# An antibody Fv against a Thermoproteaceae nucleotidyltransferase domain-containing protein

The starting design was an antibody Fv whose heavy chain (HC) and light chain (LC) sat across a patch of loops, helices and strands on a nucleotidyltransferase domain-containing protein from Thermoproteaceae. All structures were modelled and all binding effects predicted from those models, with nothing measured.

Target sequence: MSYKVPGLEEFPWADYSVEFAILFGSRAGGRLVKGDWDIAVWLSDQDKYADLLTALAKFLNVREELIDLIPLNYRLPCVLIIEIFRHRPVYVRDIERYLDIRFRLQNPCIDFFISRRVLGLGEPPWRL

Starting design: VH: QVQLVQSGAEVKKPGASVKVSCKGSGYSFKHYGMHWVRQAPGQRLEWIGEIDPFHGYTRYNQKFKGRVTLTVDISASTAYMELSSLRSEDTAVYYCAREDFNDLSLDIWGQGTLVTVSS VL: DVVMTQSPLSLPVTPGEPASISCRSSQSLLEYLGYDFLNWYLQKPGQSPQLLIYGVSNRASGVPDRFSGSGSGTDFTLKISRVEAEDVGVYYCMQASFEPDTFGQGTKVEIK

Co-folded model of the target and the binder:
Amino acid sequence: MSYKVPGLEEFPWADYSVEFAILFGSRAGGRLVKGDWDIAVWLSDQDKYADLLTALAKFLNVREELIDLIPLNYRLPCVLIIEIFRHRPVYVRDIERYLDIRFRLQNPCIDFFISRRVLGLGEPPWRL
Amino acid sequence: QVQLVQSGAEVKKPGASVKVSCKGSGYSFKHYGMHWVRQAPGQRLEWIGEIDPFHGYTRYNQKFKGRVTLTVDISASTAYMELSSLRSEDTAVYYCAREDFNDLSLDIWGQGTLVTVSS
Amino acid sequence: DVVMTQSPLSLPVTPGEPASISCRSSQSLLEYLGYDFLNWYLQKPGQSPQLLIYGVSNRASGVPDRFSGSGSGTDFTLKISRVEAEDVGVYYCMQASFEPDTFGQGTKVEIK
């Protein structure tokens, strides 16, 4: 019987109030390049962040400073939103809620980049 | 118990500065936004700005740009609002309020700090 | 800035009667985020504001179900199905879609 290597899908995300989790950055592509774990999460209880980080570090058998745990929210810059949602989630609690949040975050950013002539002005003020 | 406790009332002369503190307890301080809102006597609530302690971003109402500075001391779980070049029109109660980033609501408010600017 | 306009500004009510407060934005709140970040706050006499409704229609924790919110885009409504004495105070709508965040003028609800 081959040993089953635990993946992030097997982590108990729901115990930490996670609605969905996305692995991004160098490790998301299956690359074996050494580097940080870049993990984006939508937390329904933001007070769970520290416990989540500690539990992830234990699960992955790495030190906490090697995990870049990014709490998602509605105020993050578009460059980050676009990069994160290029990847499929490793965990989703409720598919309809995930799609709703994703589209709310992603659609304004996509519309902005498609319409880079935004309202007749040159470059955007925040350099998305 | 989640709580925001603000520093006490201040009386200032025009041209001075004031620094109001807001100490959070009972929650993970750096993972929630901190807003500042004021209310002059008999007037509506007026948004001053926000600081995101985790990402380090600030947003300011342009009405106050150049006069207001928002900072945090994460180790002390304390946010600060400094308003300079005070005018009599700045007489107001100043509130801090915690933002829940999930829905952008201000779900916990401090008790308010009266700042009186009189000549 | 997005201007939030409340109506009425003063609302005397008889306990047990319904109440309705209108909030109108000068610009559709859907334009940048595709979502109405429209919140309602109650400031009871001598107190700090408290969150009542977020995202148009979602009641904050501990808020009675006699409070409801509705609307979209530019027109929003807060309803109290049966006003109680503890509901007196000033009600504010607030938009968080556009910087600067802005509040309505307030609607003072009082028992007549």
């Amino acid at each position: 019987m081959s040993y089953k290597v635990p993946g992030l899908e097997e982590f108990p995300w729901a115990d930490y109030s996670v609605e969905f989790a996305i692995l991004f950055g160098s490790r998301a592509g299956g690359r074996l390049v050494k580097g940080d774990w870049d993990i984006a999460v939508w937390l329904s209880d933001q007070d769970k962040y520290a416990d989540l980080l500690t539990a992830l570090a234990k699960f992955l058998n790495v030190r906490e400073e090697l995990i870049d745990l990014i709490p998602l929210n509605y105020r993050l810059p578009c460059v980050l939103i676009i990069e994160i949602f290029r990847h499929r989630p490793v965990y989703v609690r409720d598919i309809e809620r995930y799609l709703d949040i994703r589209f709310r975050l992603q659609n304004p950013c996509i519309d902005f980049f498609i319409s880079r002539r935004v309202l007749g002005l040159g470059e955007p003020p925040w350099r998305l | 118990q989640v709580q925001l406790v603000q520093s006490g009332a201040e009386v200032k002369k025009p041209g001075a500065s004031v620094k109001v503190s807001c100490k959070g307890s009972g929650y993970s301080f750096k993972h929630y936004g901190m807003h500042w809102v004021r209310q002059a006597p008999g007037q509506r609530l007026e948004w001053i700005g926000e600081i995101d302690p985790f990402h380090g971003y600030t947003r300011y109402n342009q009405k106050f740009k150049g006069r207001v500075t928002l900072t945090v001391d994460i180790s002390a779980s304390t946010a600060y609002m400094e308003l300079s070049s005070l005018r009599s029109e700045d007489t107001a109660v100043y509130y801090c309020a915690r933002e829940d980033f999930n829905d952008l609501s201000l779900d916990i408010w401090g008790q308010g700090t009266l700042v009186t600017v009189s000549s | 800035d997005v201007v939030m306009t409340q109506s009425p500004l003063s609302l005397p009510v008889t306990p047990g009667e319904p109440a309705s407060i209108s909030c109108r934005s000068s610009q559709s709140l859907l334009e940048y985020l595709g979502y109405d970040f429209l919140n309602w706050y109650l400031q009871k006499p001598g107190q700090s504001p408290q969150l009542l409704i977020y995202g148009v229609s979602n009641r904050a924790s501990g808020v009675p179900d006699r409070f409801s919110g509705s609307g979209s885009g530019t027109d929003f409504t807060l309803k109290i199905s049966r006003v109680e004495a503890e509901d007196v105070g000033v009600y504010y709508c607030m938009q968080a879609s556009f910087e600067p965040d802005t509040f309505g003028q307030g609607t003072k609800v009082e028992i007549k």

Numbering runs sequentially along each chain, without an antibody scheme. In CDR-H1, HC S28, H31 and Y32 met the target's helical Q46, D47 and Y49. CDR-H2 covered target P71, L76 and P77, while CDR-H3 reached from target W42 to the loop carrying N73, Y74 and R75. Target R75 formed salt bridges with HC E50, HC E99 and LC D101, and CDR-L1 lay against target Y74 and R104.

## The heavy-chain side and CDR-L1

In the first step, the binder bearing HC S28R was predicted to stick to the target less well than the start. The serine had rested against target D47 and hydrogen-bonded to it through its backbone. Arginine might look like a natural partner for aspartate, but the variant could not be placed reliably, so a poor fit for the long side chain is only a guess.

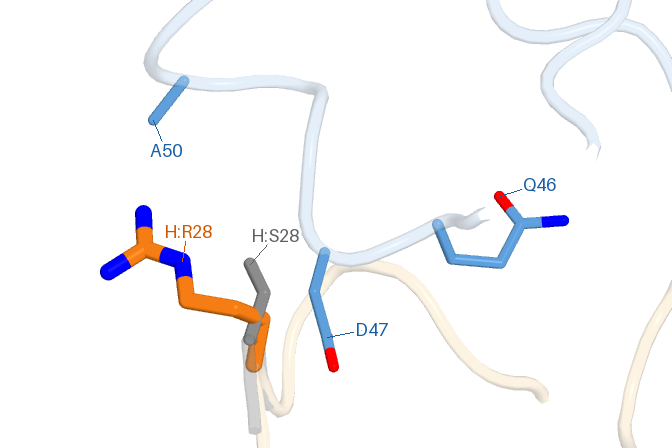
HC S28R near target Q46, D47 and A50, with the old side chain gray, the new one orange and target residues blue. Each close-up shows one of several predicted models, with close polar atoms joined by dashes; the text counts only contacts that most of the models share.

One would expect the HC F54L variant to bind far more weakly than the working design, which was still the start. The phenylalanine in CDR-H2 had lain against target Y49 and P71, and the leucine version gave no trustworthy pose. Since leucine is also hydrophobic, the ring's broad, flat shape probably mattered.

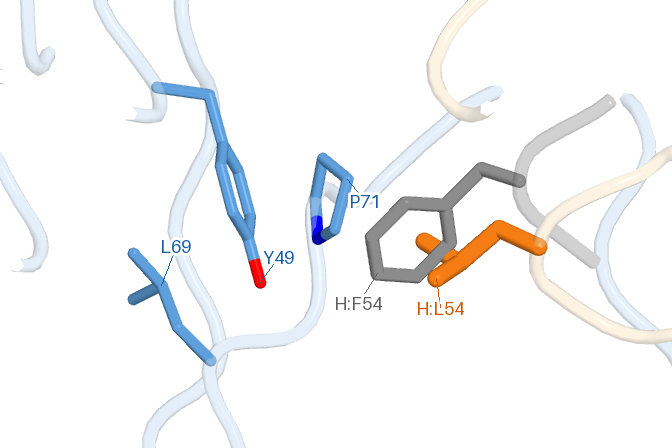
HC F54L with target Y49, L69 and P71.

Next came LC F37Y, and the predicted call was reduced binding. This CDR-L1 phenylalanine had leaned on target Y74. Tyrosine adds only a hydroxyl, which may have lacked room or a hydrogen-bond partner, although the variant's placement was too uncertain to tell.

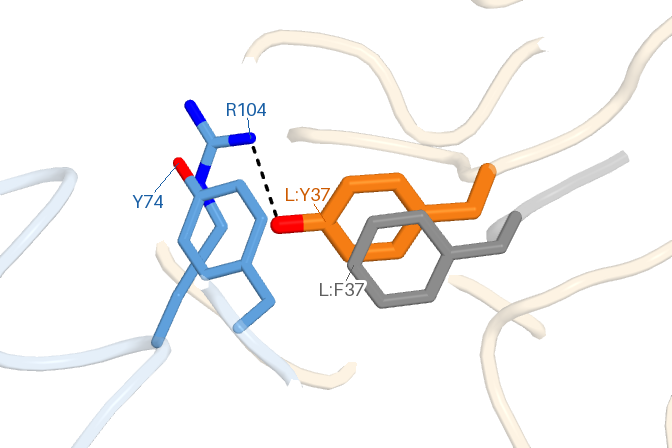
LC F37Y beside target Y74 and R104.

Versus the working design, LC L33I was computed to bind about equally well. Leucine had only grazed target R104 and P108, whereas isoleucine settled against P108. Elsewhere, HC N102 gained a hydrogen bond to target Q46, but the losses included the HC E50 salt bridge to target R75 and the LC G34 backbone bond to target R104. The trade apparently evened out, and the change was not kept.

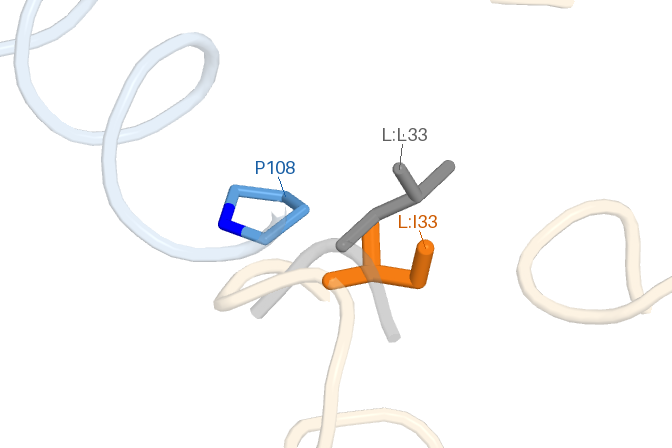
LC L33I next to target P108.

The binder bearing HC Y32T was predicted to hold the target less well than the working design. The tyrosine had covered target Q46 and D47. A short, branched threonine presumably could not span that surface, but there was no dependable pose to confirm it.

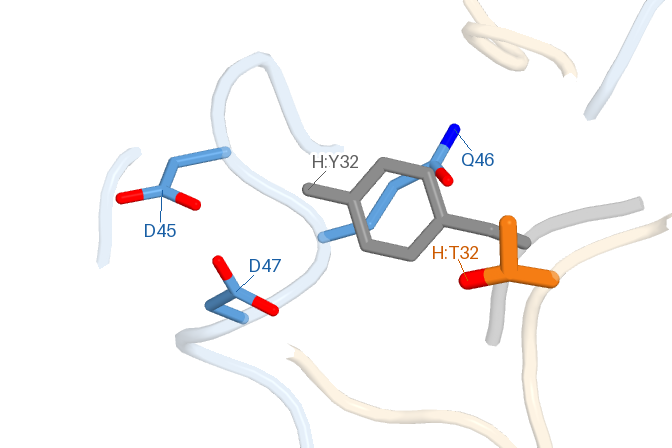
HC Y32T laid onto the earlier design's pose, with target D45, Q46 and D47.

## CDR-H3 and the surrounding loops

One would expect the HC F101G variant to bind far more tightly than the working design. The phenylalanine had pressed against target Q46 and N73; glycine instead made a backbone-to-backbone hydrogen bond with target Y74. HC Y57 also gained a bond to the target R75 backbone and LC L33 settled onto target P108, while HC N102 lost its bond to target W42. Less bulk and more backbone freedom plausibly let CDR-H3 seat more comfortably. This became the working design.

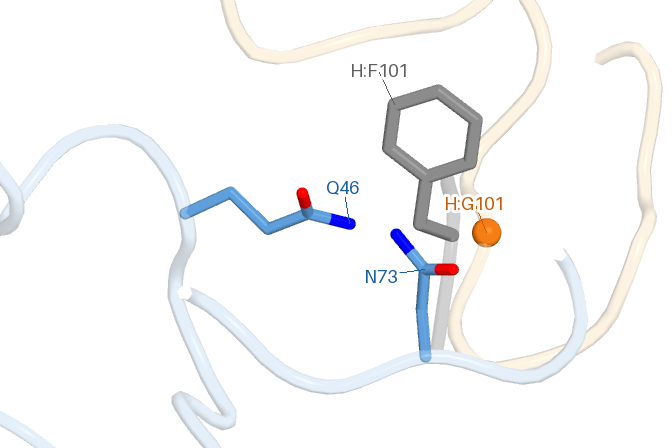
HC F101G with target Q46 and N73.

The next step was LC Y32W, and the predicted call was essentially unchanged binding. Tryptophan rested on target P108, which tyrosine had only brushed, but HC Y57 lost its bond to the target R75 backbone. The larger ring seemed to bring no net benefit, so tyrosine stayed.

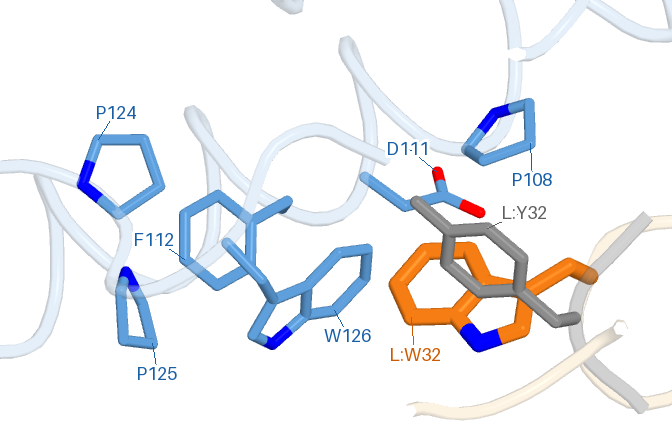
LC Y32W among target P108, D111, F112, P124, P125 and W126.

Versus the working design, HC Y57N bound about equally well in the prediction. The CDR-H2 tyrosine had touched target R75 and R127 and hydrogen-bonded to the R75 backbone. Asparagine made no lasting contact, and the HC E50 salt bridge to target R75 also went. The contacts do not explain why these losses cost so little. The change was set aside.

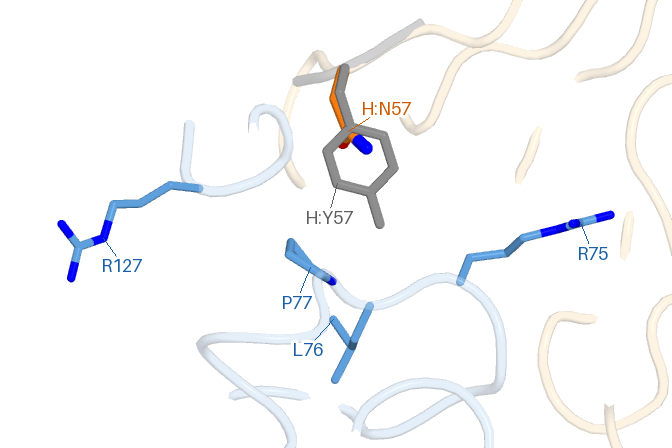
HC Y57N near target R75, L76, P77 and R127.

The binder bearing LC S97V was predicted to stick about as well as the working design. Neither residue at this CDR-L3 position engaged the target consistently, which probably explains the indifference, although HC Y57 lost its bond to target R75 and LC L33 its packing against target P108. Serine was retained.

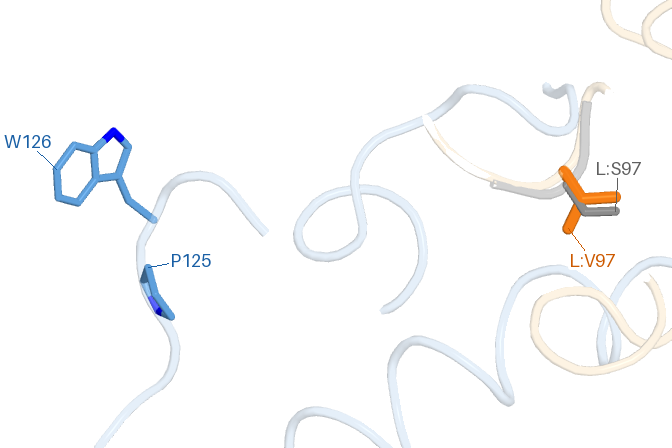
LC S97V with target P125 and W126.

## CDR-H1 and the helix at target Q46

One would expect the HC Y32G variant to bind far more weakly than the working design. Tyrosine had rested on target Q46, and glycine kept no stable contact. HC S28 also lost its backbone bond to target D47, and HC F54 came off target Y49 and P71. New contacts, including a salt bridge from HC R98 to target D47, did not compensate. Together with the threonine result, this suggested that the ring helped position this whole side of the interface.

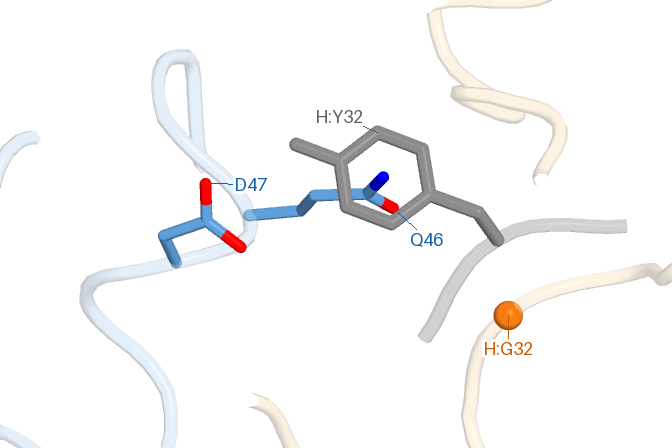
HC Y32G beside target Q46 and D47.

For HC H31F, the predicted call was no real effect on binding. Both rings lay against target Y49, and HC S28 picked up a further hydrogen bond to target D47. The site appeared to accept either a polar or a nonpolar aromatic, and histidine stayed.

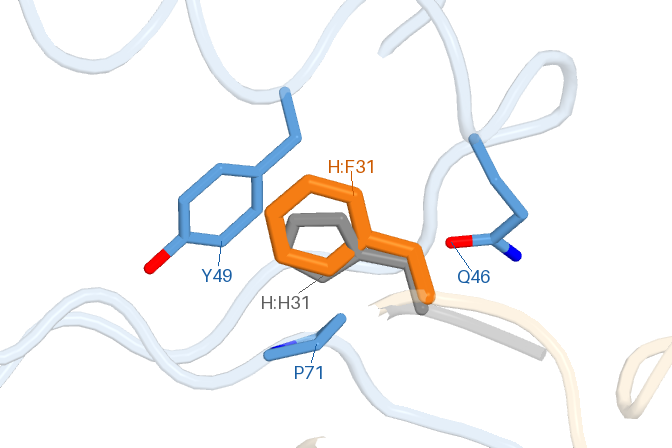
HC H31F with target Q46, Y49 and P71.

## Around target R75

Versus the working design, HC E99D was predicted to bind better. The CDR-H3 glutamate had formed a salt bridge with target R75, while the shorter aspartate made no steady contact at all. The pose shifted: HC H55 packed against target P71 and bonded to its backbone, and HC R59 came to lie along target R75. Meanwhile, HC Y57 and HC G101 lost their bonds to the target backbone. The new seating was apparently worth more than the interactions given up, and the change was carried forward.

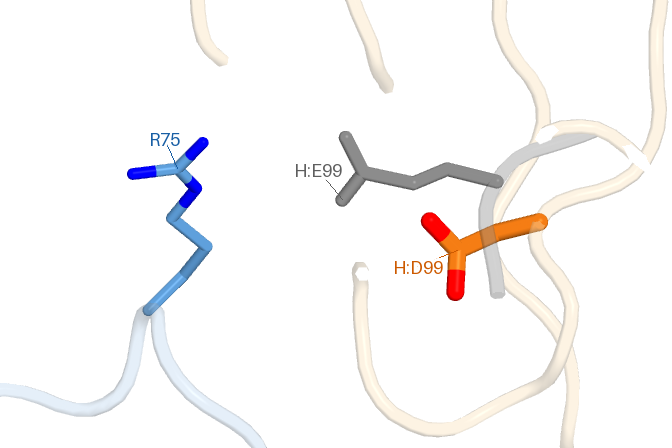
HC E99D and target R75.

The binder bearing LC L33Y was predicted to stick far better than the working design. Leucine had contacted only target P108. Tyrosine packed against target Y74, R104 and P108 and hydrogen-bonded to both R75 and the Y74 backbone. LC Y32 added a backbone bond to target N107, while HC N102 came away from target W42. A long ring with a polar tip seemed able to bridge two stretches of the target, which isoleucine had not done in the starting background. This change joined the working design.

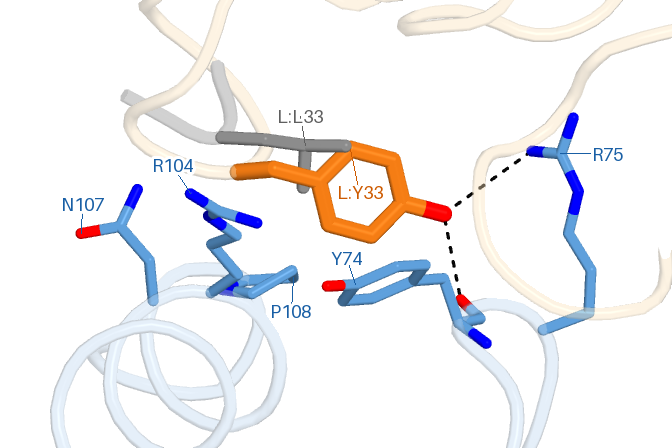
LC L33Y among target Y74, R75, R104, N107 and P108.

## The CDR-L1 and CDR-H1 flanks

One would expect the LC L30N variant to bind about as tightly as the working design. Leucine had merely skimmed target N107, and asparagine made no regular contact, so there was probably little to lose. Across the interface, HC Y32 gained a bond to the target D47 backbone. Leucine was kept.

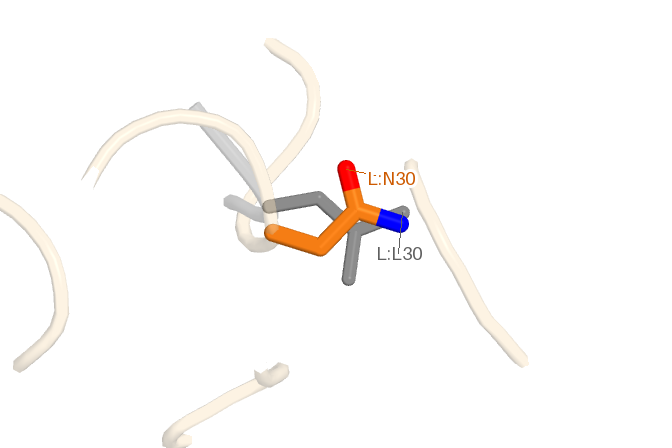
LC L30N, with no target residue close enough to be drawn.

Then came HC Y32I, and the predicted call was reduced binding. Tyrosine had covered target Q46 and D47, but isoleucine reached only Q46, and HC Y57 lost a hydrogen bond to target N73. As with threonine and glycine, the likely shortcoming was the lack of tyrosine's reach and flat face.

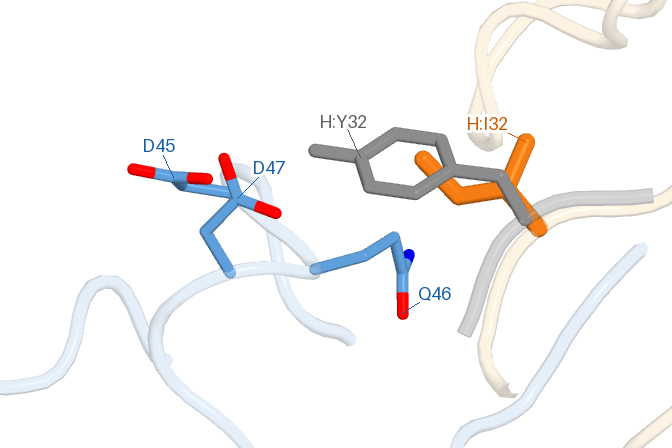
HC Y32I near target D45, Q46 and D47.

Versus the working design, LC G34L was computed to bind far worse. Glycine had sat lightly by target F103 and N107, whereas leucine pressed onto target P108 and W126. The heavy chain gained contacts with target L128 and the HC E50 salt bridge to target R75. However, HC D52 and HC Y57 lost their bonds to target N73, and HC H55 its packing on target P71. The added bulk may have levered the Fv out of position, and glycine stayed.

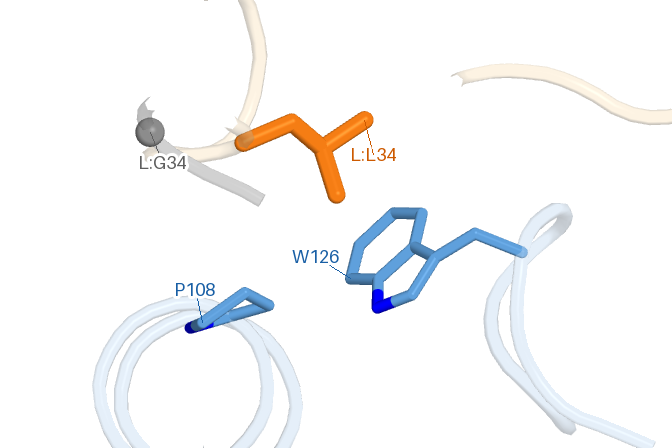
LC G34L with target P108 and W126, the old binder laid onto the new pose.

The binder bearing LC Y35A was predicted to hold on about as well as the working design. Alanine still touched target R104, as tyrosine had, suggesting that the useful contact lay close to the backbone. The change was not adopted.

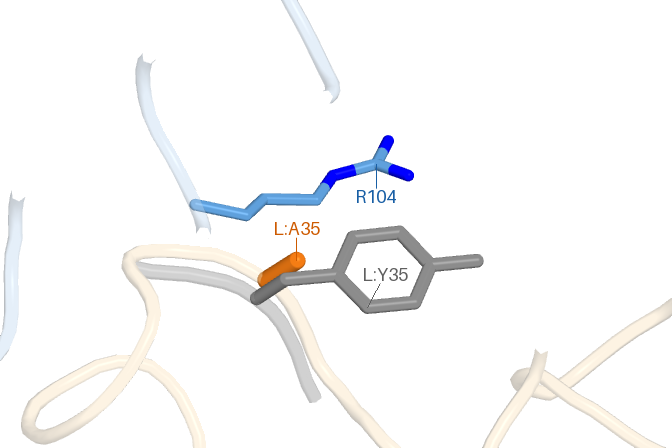
LC Y35A beside target R104.

## The whole interface

The best design of the series combined HC F101G, HC E99D and LC L33Y. It was predicted to bind far better than the start, with a confidently modelled interface.

Final design: VH: QVQLVQSGAEVKKPGASVKVSCKGSGYSFKHYGMHWVRQAPGQRLEWIGEIDPFHGYTRYNQKFKGRVTLTVDISASTAYMELSSLRSEDTAVYYCARDDGNDLSLDIWGQGTLVTVSS VL: DVVMTQSPLSLPVTPGEPASISCRSSQSLLEYYGYDFLNWYLQKPGQSPQLLIYGVSNRASGVPDRFSGSGSGTDFTLKISRVEAEDVGVYYCMQASFEPDTFGQGTKVEIK

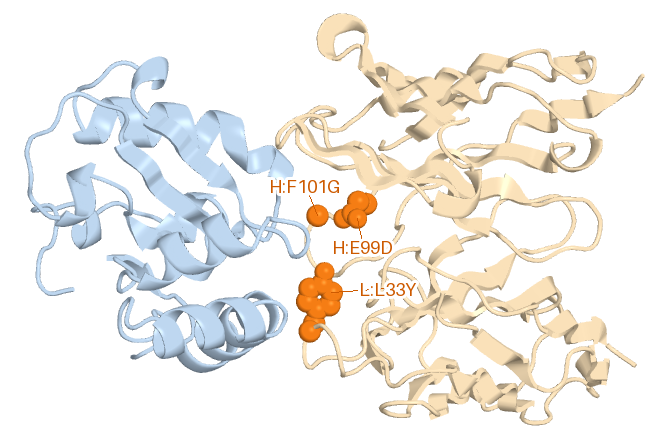
The final complex, with the target pale blue, the binder pale orange and side chains that differ from the start as orange spheres.

The predictions favored aromatic anchors on both sides of the site: tyrosine at HC 32 over target Q46 and D47, phenylalanine at HC 54 against target Y49 and P71, and phenylalanine at LC 37 on target Y74. At LC 33 they favored tyrosine, linking the target's Y74 and R75 to its R104 and P108. Polar contacts filled in between, with HC D52 and HC Y57 bonding to target N73 and LC D101 pairing with target R75.

They also favored small residues where the loops seemed to need room: glycine at HC 101 and LC 34, aspartate over glutamate at HC 99, and serine over arginine at HC 28. HC 31 and LC 30, 32, 35 and 97 tolerated the changes tried, as did HC 57 before the pose shifted.

By these predictions, the things to avoid were non-aromatic replacements at HC 32 or HC 54, a hydroxyl on the LC 37 ring, and bulk at the two glycines. An extra contact, even a salt bridge, appeared to matter less than how well the whole Fv sat against the target.